# A two-helix minibinder against a DUF4188 protein

The starting design is a 64-residue minibinder that lays two helices and an N-terminal loop against a DUF4188 domain-containing protein from the Terrabacteria group. All structures here are computer models, and all effects on binding are predicted from them rather than measured.

Target sequence: MGNQKMKGRYTTPGDRDVTVFVIGMKINKWRAVHKGLPVLIAMPPMIKELSINKELGCMGIQSYIQFPTTMMIQYWNSKEQLLAYAKAPKHLKAWRTFNKRTKGNDAVGIYHETYIVPKGAYESIYVNMPSLGLGKALGTEPVTKATGTANERMGRTAGK

Starting design: DEPPIGELSEEELEEFMEEVVESVKKYVKELLPDLDDEEKDKAIKATKRILEKYFAYELKKANQ

Computed backbone of the complex, before any changes:
């Protein structure tokens, strides 16, 4: 039931601000794979916690594993909720353990990006796709004559 | 400078994988102490599956 494709053209509502957090990890040296374990082990229970506890502010998560990398995109109600979660003790413990194990070497790399996106500054399109990413976070709606182009999908939230 | 994973014998690879799995168990206990035994076992198994796929990737790469 959960991942059934939506036949046709769909978009997301665009009538709210969204905070987007992208985080990834790459294993640069296979012998040092154990140095990435703190992040890898903490990731699934974090995803479950955020998925079950919507009041924490995470609207959706999309994860990708394409060896030697992992990547996760998180969609948040607000910057404040994202930052509050990032400071949670269990979350910080995994990151501190990772940082301790990787200090002074390049065996494992990480990166993250944070975007605060006002309403009207984003759009989406889904053609014969399951609901994923922003569509999973915000829900989806059929494309109409009023939302047929990218500019129209972004412009519909401006001033309204 | 790191030698390819394919230079390991099957025995050496098994030993390395056992070391990594022991590290997984250690970190699950350290980082996820509030999980019960069933949940810890699920976390260990999930991480092992990821690692097995990663090592398969490295072995395939080493054979190219």
């Amino acid at each position: 039931m959960g991942n059934q494709k939506m036949k046709g053209r769909y978009t997301t509502p665009g009538d709210r601000d969204v905070t987007v957090f992208v985080i990834g990890m790459k294993i640069n040296k296979w012998r040092a794979v154990h140095k990435g374990l703190p992040v890898l082990i903490a990731m699934p229970p974090m995803i479950k916690e955020l998925s079950i506890n919507k009041e924490l502010g995470c609207m959706g998560i999309q994860s990708y594993i394409q060896f030697p990398t992992t990547m996760m995109i998180q969609y948040w109600n607000s910057k404040e909720q994202l930052l509050a979660y990032a400071k949670a003790p269990k979350h910080l413990k995994a990151w501190r353990t990772f940082n301790k194990r990787t200090k002074g070497n390049d065996a494992v790399g990480i990166y993250h990006e944070t975007y605060i996106v006002p309403k009207g500054a984003y759009e989406s399109i889904y053609v014969n796709m399951p609901s994923l990413g922003l569509g999973k976070a915000l829900g989806t709606e059929p494309v109409t004559k009023a939302t047929g182009t990218a500019n129209e999908r972004m412009g519909r939230t401006a001033g309204k | 400078d790191e030698p390819p994973i394919g230079e390991l014998s099957e025995e050496e690879l098994e030993e390395f994988m056992e070391e990594v799995v022991e590290s997984v168990k250690k970190y699950v206990k350290e980082l996820l102490p509030d999980l019960d035994d069933e949940e810890k076992d699920k976390a260990i198994k999930a991480t092992k599956r990821i690692l097995e796929k990663y090592f398969a990737y490295e072995l395939k790469k080493a054979n190219q």

The binder's N-terminal loop folds around target W30. Helix 1 follows a hydrophobic ridge formed by target V33, L37, P38 and I41 and reaches toward target K93, T97 and R101. Helix 2 covers target F67 and P68. Target residues are always labelled as such, and all others belong to the binder. Each variant is made from the best design so far and compared with it.

## Helix 1 and the hydrophobic ridge

Y27W/D34N replaces a tyrosine that rests on the ridge and hydrogen-bonds to target R101, along with an aspartate paired with target K90. Predicted affinity falls. W27 covers much the same surface but lacks the hydrogen bond, and neutral N34 loses the salt bridge. Either polar loss could be responsible.

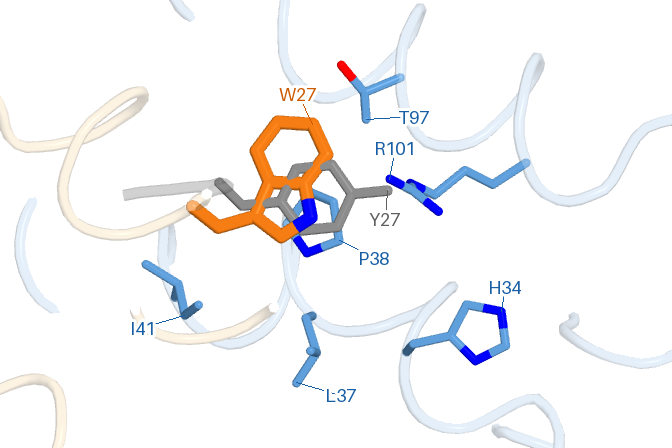
Y27W near target L37, P38, I41 and R101, with the old side chain gray, the new one orange and target residues blue. Only one of the repeated predictions is pictured each time, with dashes for its possible hydrogen bonds; the text goes by what most predictions agree on, which may be fewer bonds.

E30T/L31P changes E30, whose backbone hydrogen-bonds to target K93, and L31, which lies against target P38 and K93. The variant is predicted to bind far worse and cannot be placed reliably on the target. Proline lacks a backbone NH and may distort the end of helix 1.

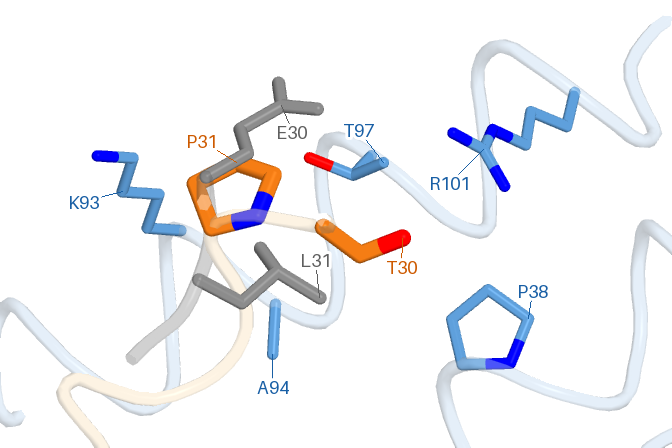
E30T/L31P near target P38, K93 and T97.

In V24I/K53R, the original valine touches target L37 and I41, and the lysine touches target F67. Predicted affinity is essentially unchanged, so the starting design stays. R53 still meets target F67, while I24 keeps only target L37, which L51 no longer reaches. Both substitutions preserve side-chain character, which may explain the tie.

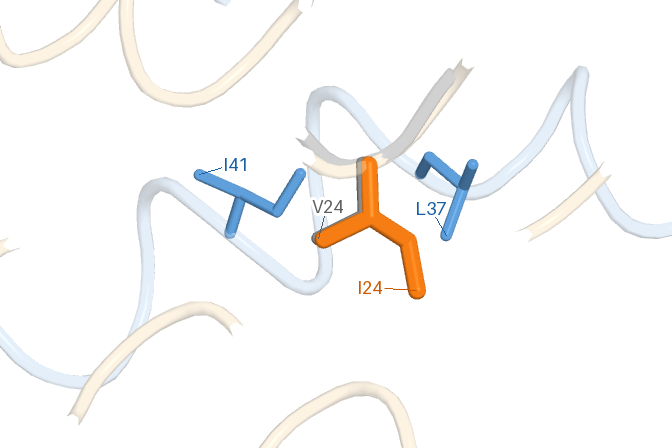
V24I beside target L37 and I41.

V20L/V24I pairs the same isoleucine with a substitution at V20, which sits on target V33. The modelled interaction gets stronger, and this becomes the best design so far. L20 reaches target H34 as well as V33, and I24 touches target L37 and I41. The larger side chains probably fill the space along the ridge more fully, although neither is tested alone.

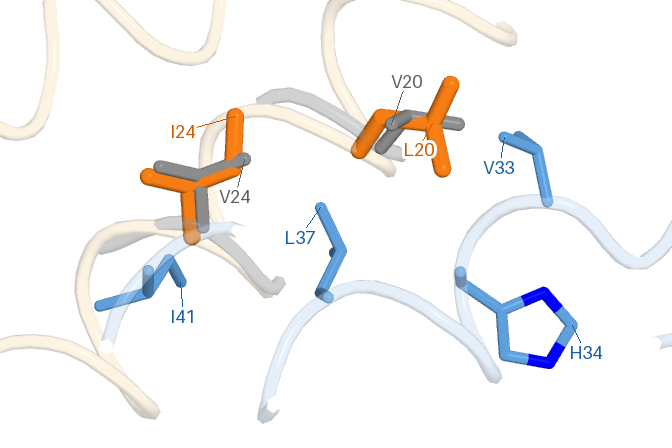
V20L/V24I along target V33, H34, L37 and I41.

## Around target P38 and I41

A43V/K48V alters two helix 2 residues that have no lasting contact with the target. It comes out behind in the prediction. V43 now meets target I41 and P45, while V48 makes no steady contact, so the interface does not explain the decline. One possibility is that two β-branched valines make the helix less stable.

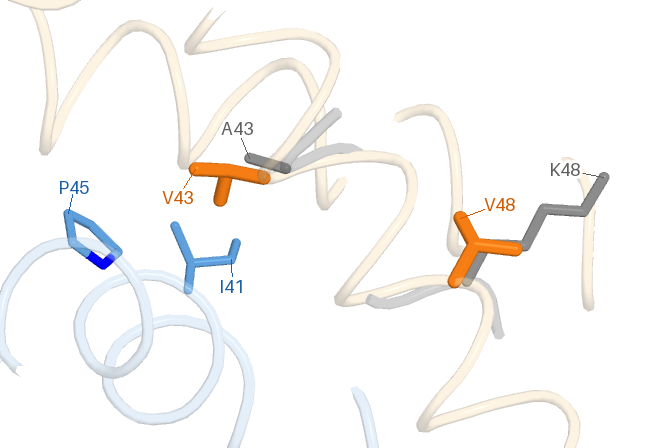
A43V/K48V, with target I41 and P45.

E19K/L31H reverses a charge outside the contact surface and replaces the leucine lying on target P38 and K93. Predicted affinity falls sharply, and no dependable bound arrangement emerges. Polar histidine may fit poorly where leucine meets a proline ring and a lysine's hydrocarbon stem, though the charge reversal could also contribute.

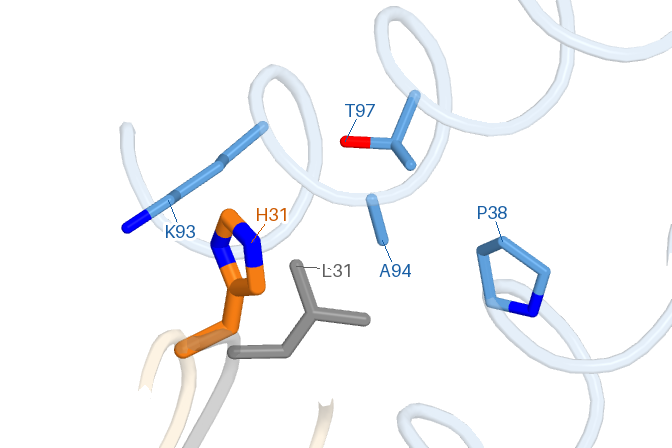
L31H laid onto the earlier design's pose, near target P38 and K93.

K26H/T47R replaces a lysine close to the like-charged target R101 and a threonine that, in the best design so far, touches target I41. The modelled interaction weakens. H26 has no steady partner, while R47 lies against target L40 and I41 and hydrogen-bonds to their backbone. Farther along, L51 gains target F67, but K53 and Y57 lose it, and Y54 loses target I27. Accommodating arginine may shift helix 2 at a cost that exceeds the local gain.

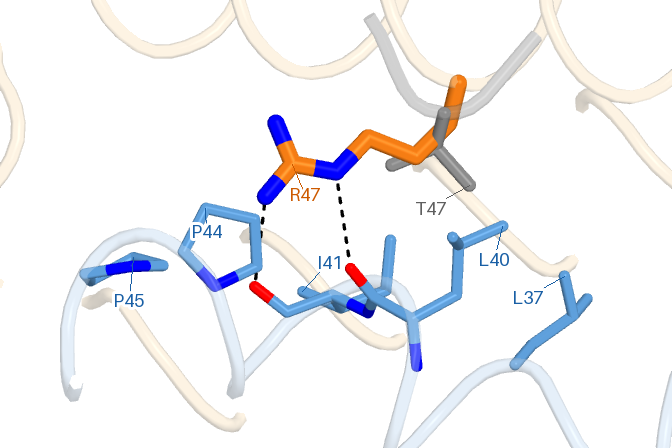
T47R beside target L40, I41 and P45.

Y27G/L31M changes both the tyrosine spanning the ridge and target T97 and R101, and the leucine on target P38 and K93. This variant comes out far behind in the prediction. M31 keeps the leucine's partners and adds target A94 and T97, and E30 gains a salt bridge to target R101, but G27 only grazes target I41. Losing the ring probably leaves a gap that these additions cannot offset, and glycine may also loosen the helix.

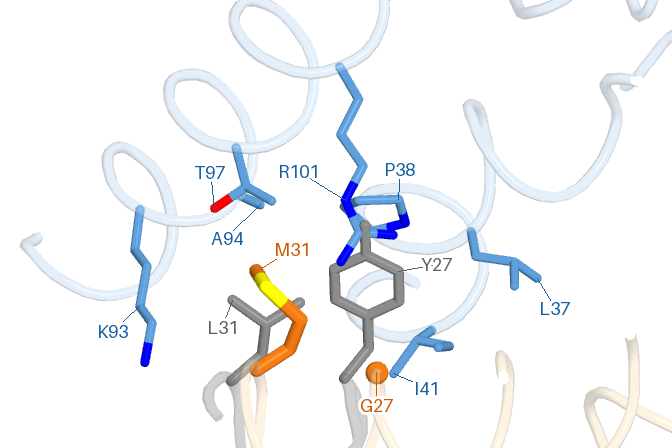
Y27G/L31M among target L37, P38, I41, K93 and T97.

## The loops and the edges of the interface

I5W/F16A alters two residues that flank target W30, with F16 also touching target R31. Predicted binding is much worse, and the model finds no convincing placement for the binder. Alanine probably removes a wall of the pocket around target W30, while tryptophan at position 5 may crowd it.

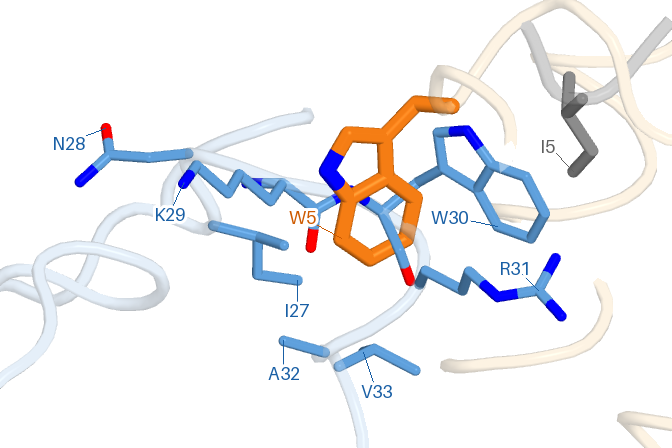
I5W laid onto the earlier design's pose, near target K29, W30 and R31.

G6N/A43V replaces a loop glycine and the helix 2 alanine, neither in steady contact with the target. Predicted affinity rises, and both substitutions are carried forward. N6 has no lasting partner, V43 brushes target I41 and P45, and E39 forms a salt bridge with target K48, although E2 and F55 each lose some packing. The new ion pair may help, as may a less flexible loop. Because A43V fares worse when paired with K48V, the accompanying substitution evidently matters.

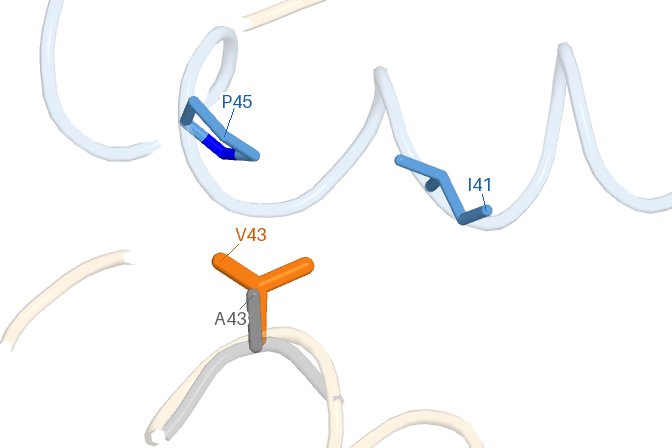
A43V beside target I41 and P45.

E7S/L35E changes two loop residues that lack steady target partners. The variant is predicted to bind better and becomes the best design so far. S7 remains free of the target and E35 only skims target P45, so contacts offer little explanation. Glutamate may suit a partly exposed loop better than leucine does.

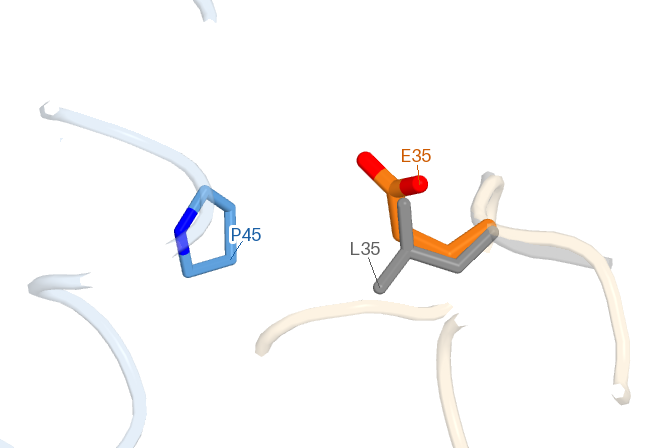
L35E near target P45.

In E2Y/L32Y, the original glutamate lies against target K29 and W30 and hydrogen-bonds to the backbone of target W30 and R31. The leucine touches target I41 and P45. Predicted affinity drops. Y2 retains only target K29 and Y32 only target P45, while L31 shifts from target P38 to A94. A carboxylate is well suited to accepting hydrogen bonds from backbone NH groups, so its loss is a plausible cause, as is a poorer fit at position 32.

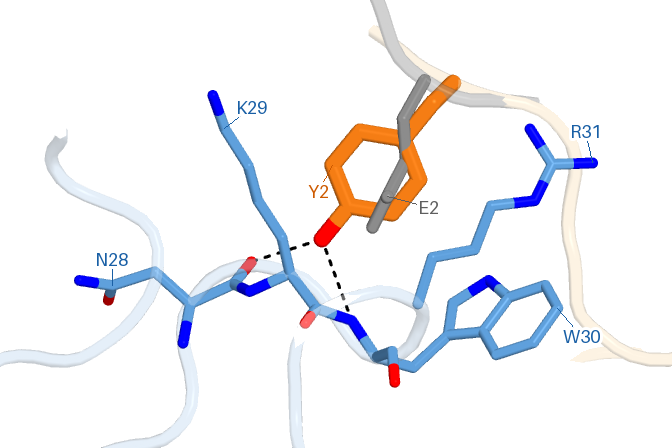
E2Y beside target K29, W30 and R31.

## The aromatic patch and the adjoining ridge

L8F/Y54K replaces a leucine on target W30 and a tyrosine nestled among target I27, W30, V33, F67 and P68. The modelled interaction becomes much weaker. F8 still touches target W30, but K54 keeps only target I27 and F67, and Y57 loses target P68. A slender, charged side chain is probably a poor substitute for a broad ring in this nonpolar patch.

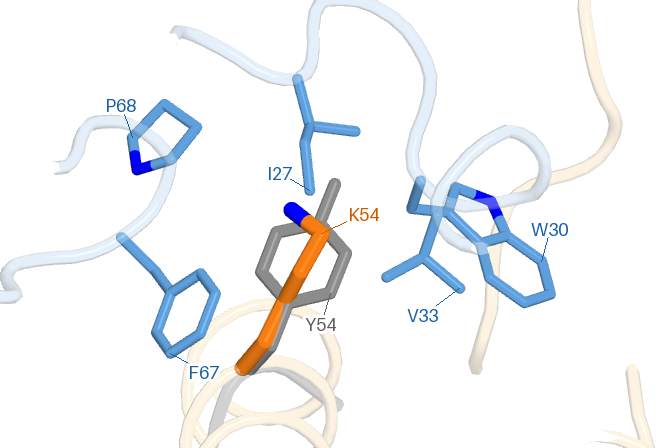
Y54K among target I27, W30, V33, F67 and P68.

E30I/Y57V changes the residue whose backbone bonds to target K93 and the tyrosine covering target F67 and P68. Predicted affinity falls steeply. I30 preserves the backbone bond, but V57 has no steady contact, Y54 loses target I27, and E58 loses target W30. This pattern points to the missing ring at position 57, although a cost from E30I cannot be excluded.

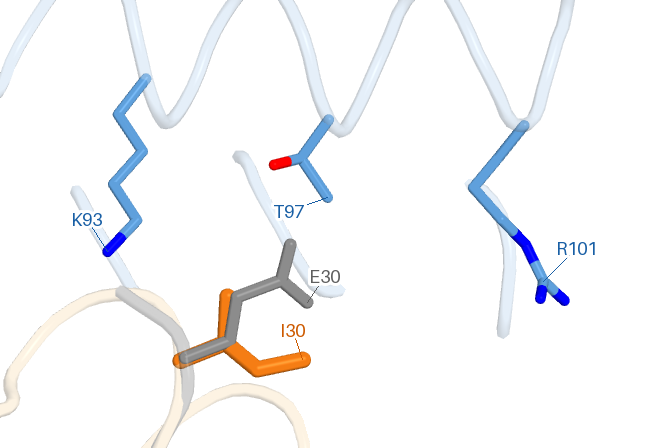
E30I near target K93, T97 and R101.

I24V/Y54V restores the original valine over target L37 and I41 and replaces the tyrosine between target W30 and F67. The variant is predicted to bind worse. V24 keeps the isoleucine's partners, whereas V54 reaches only target F67. Reduced coverage of the aromatic patch is the likelier cause.

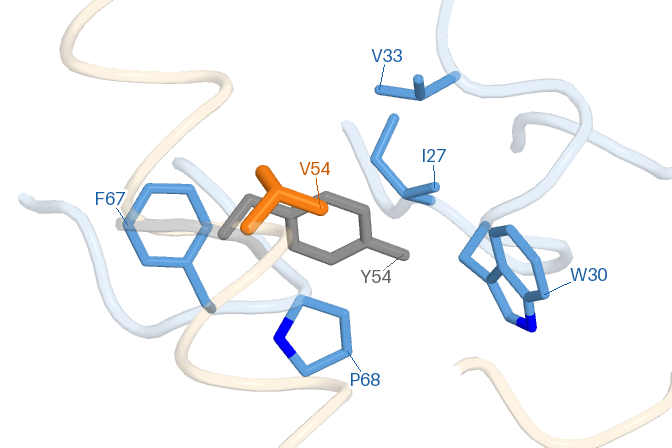
Y54V with target I27, W30, V33, F67 and P68.

L20V/E35L reverts the leucine on target V33 and H34 and the glutamate at the edge of target P45. It comes out behind in the prediction. V20 no longer reaches target H34, and L35 still only skims target P45. I24 and L51 lose some ridge contact, while L31 and F55 gain packing. The result fits the idea that leucine's reach is useful at position 20, though the two reversions cannot be separated.

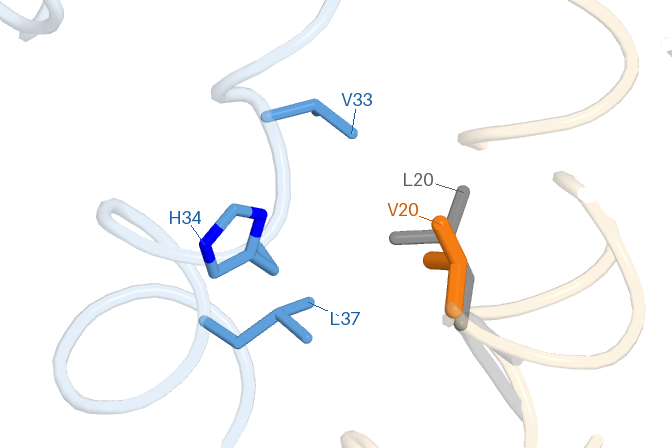
L20V beside target V33, H34 and L37.

P4V/K26E replaces a proline that lightly touches target W30 and a lysine that now has no steady target contact. The modelled interaction is far weaker. Neither new residue engages the target, yet L51 and Y54 lose target V33, and Y57 loses target P68. Local contacts do not account for so large an effect. Proline may help hold the loop in shape, or the charge reversal may unsettle the binder itself.

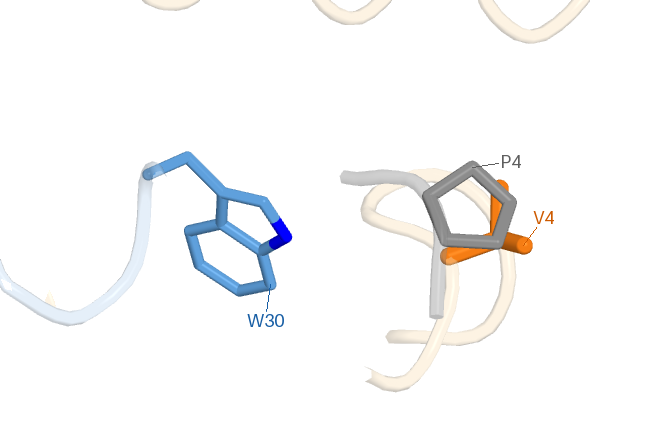
P4V near target W30.

L51I/Y54S changes a leucine on target V33 and L37 together with the tyrosine at the centre of the aromatic patch. Predicted affinity falls by a wide margin. I51 keeps only target V33 and S54 only target F67, while Y57 loses target P68 and E58 loses target W30. Like lysine and valine, serine appears unable to cover the surface that tyrosine spans, and L51I may add to the loss.

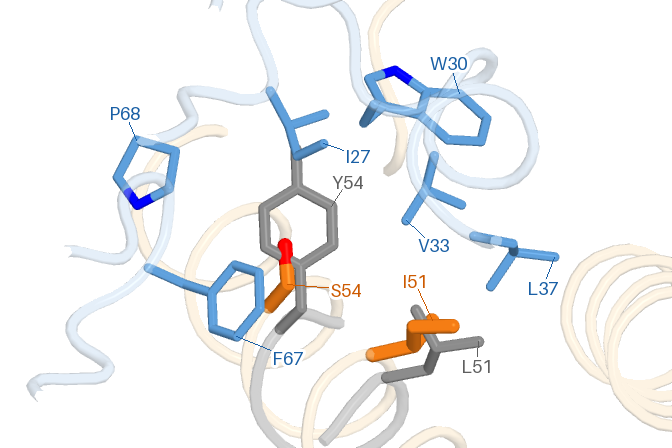
L51I/Y54S among target W30, V33, L37, F67 and P68.

## The interface as a whole

The best design overall carries G6N/E7S/V20L/V24I/L35E/A43V. It is predicted to bind far better than the starting design, and its interface is modelled with confidence.

Final design: DEPPINSLSEEELEEFMEELVESIKKYVKELLPDEDDEEKDKVIKATKRILEKYFAYELKKANQ

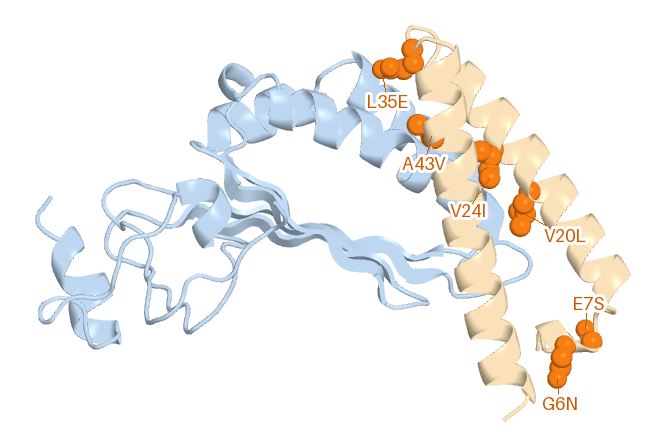
The final complex, with the target pale blue, the binder pale orange and side chains that differ from the start as orange spheres.

The predictions favor a continuous nonpolar face with polar contacts at its edges, although paired substitutions leave each position's role an inference. The ridge from target V33 to I41 suits aliphatic side chains such as L20, I24, V28, L32 and L51, with L31 between target P38 and K93. Aromatic rings appear to carry the broader surfaces. Y27 spans the ridge and hydrogen-bonds to target R101, Y54 links target W30 to F67 and P68, and Y57 extends that cover. F16 joins I5 and L8 around target W30. At the edges, the favored design offers E2 to the backbone of target W30 and R31, and E39 to target K48.

The predictions argue against small or charged replacements for the aromatic residues, proline or histidine at position 31, and probably extra bulk at positions 2, 32 and 47. They also call for care at P4 and K26, which make little contact in the favored design. A new contact is no guarantee of higher predicted affinity, especially when it comes at the expense of packing on the target's ridge or aromatic patch.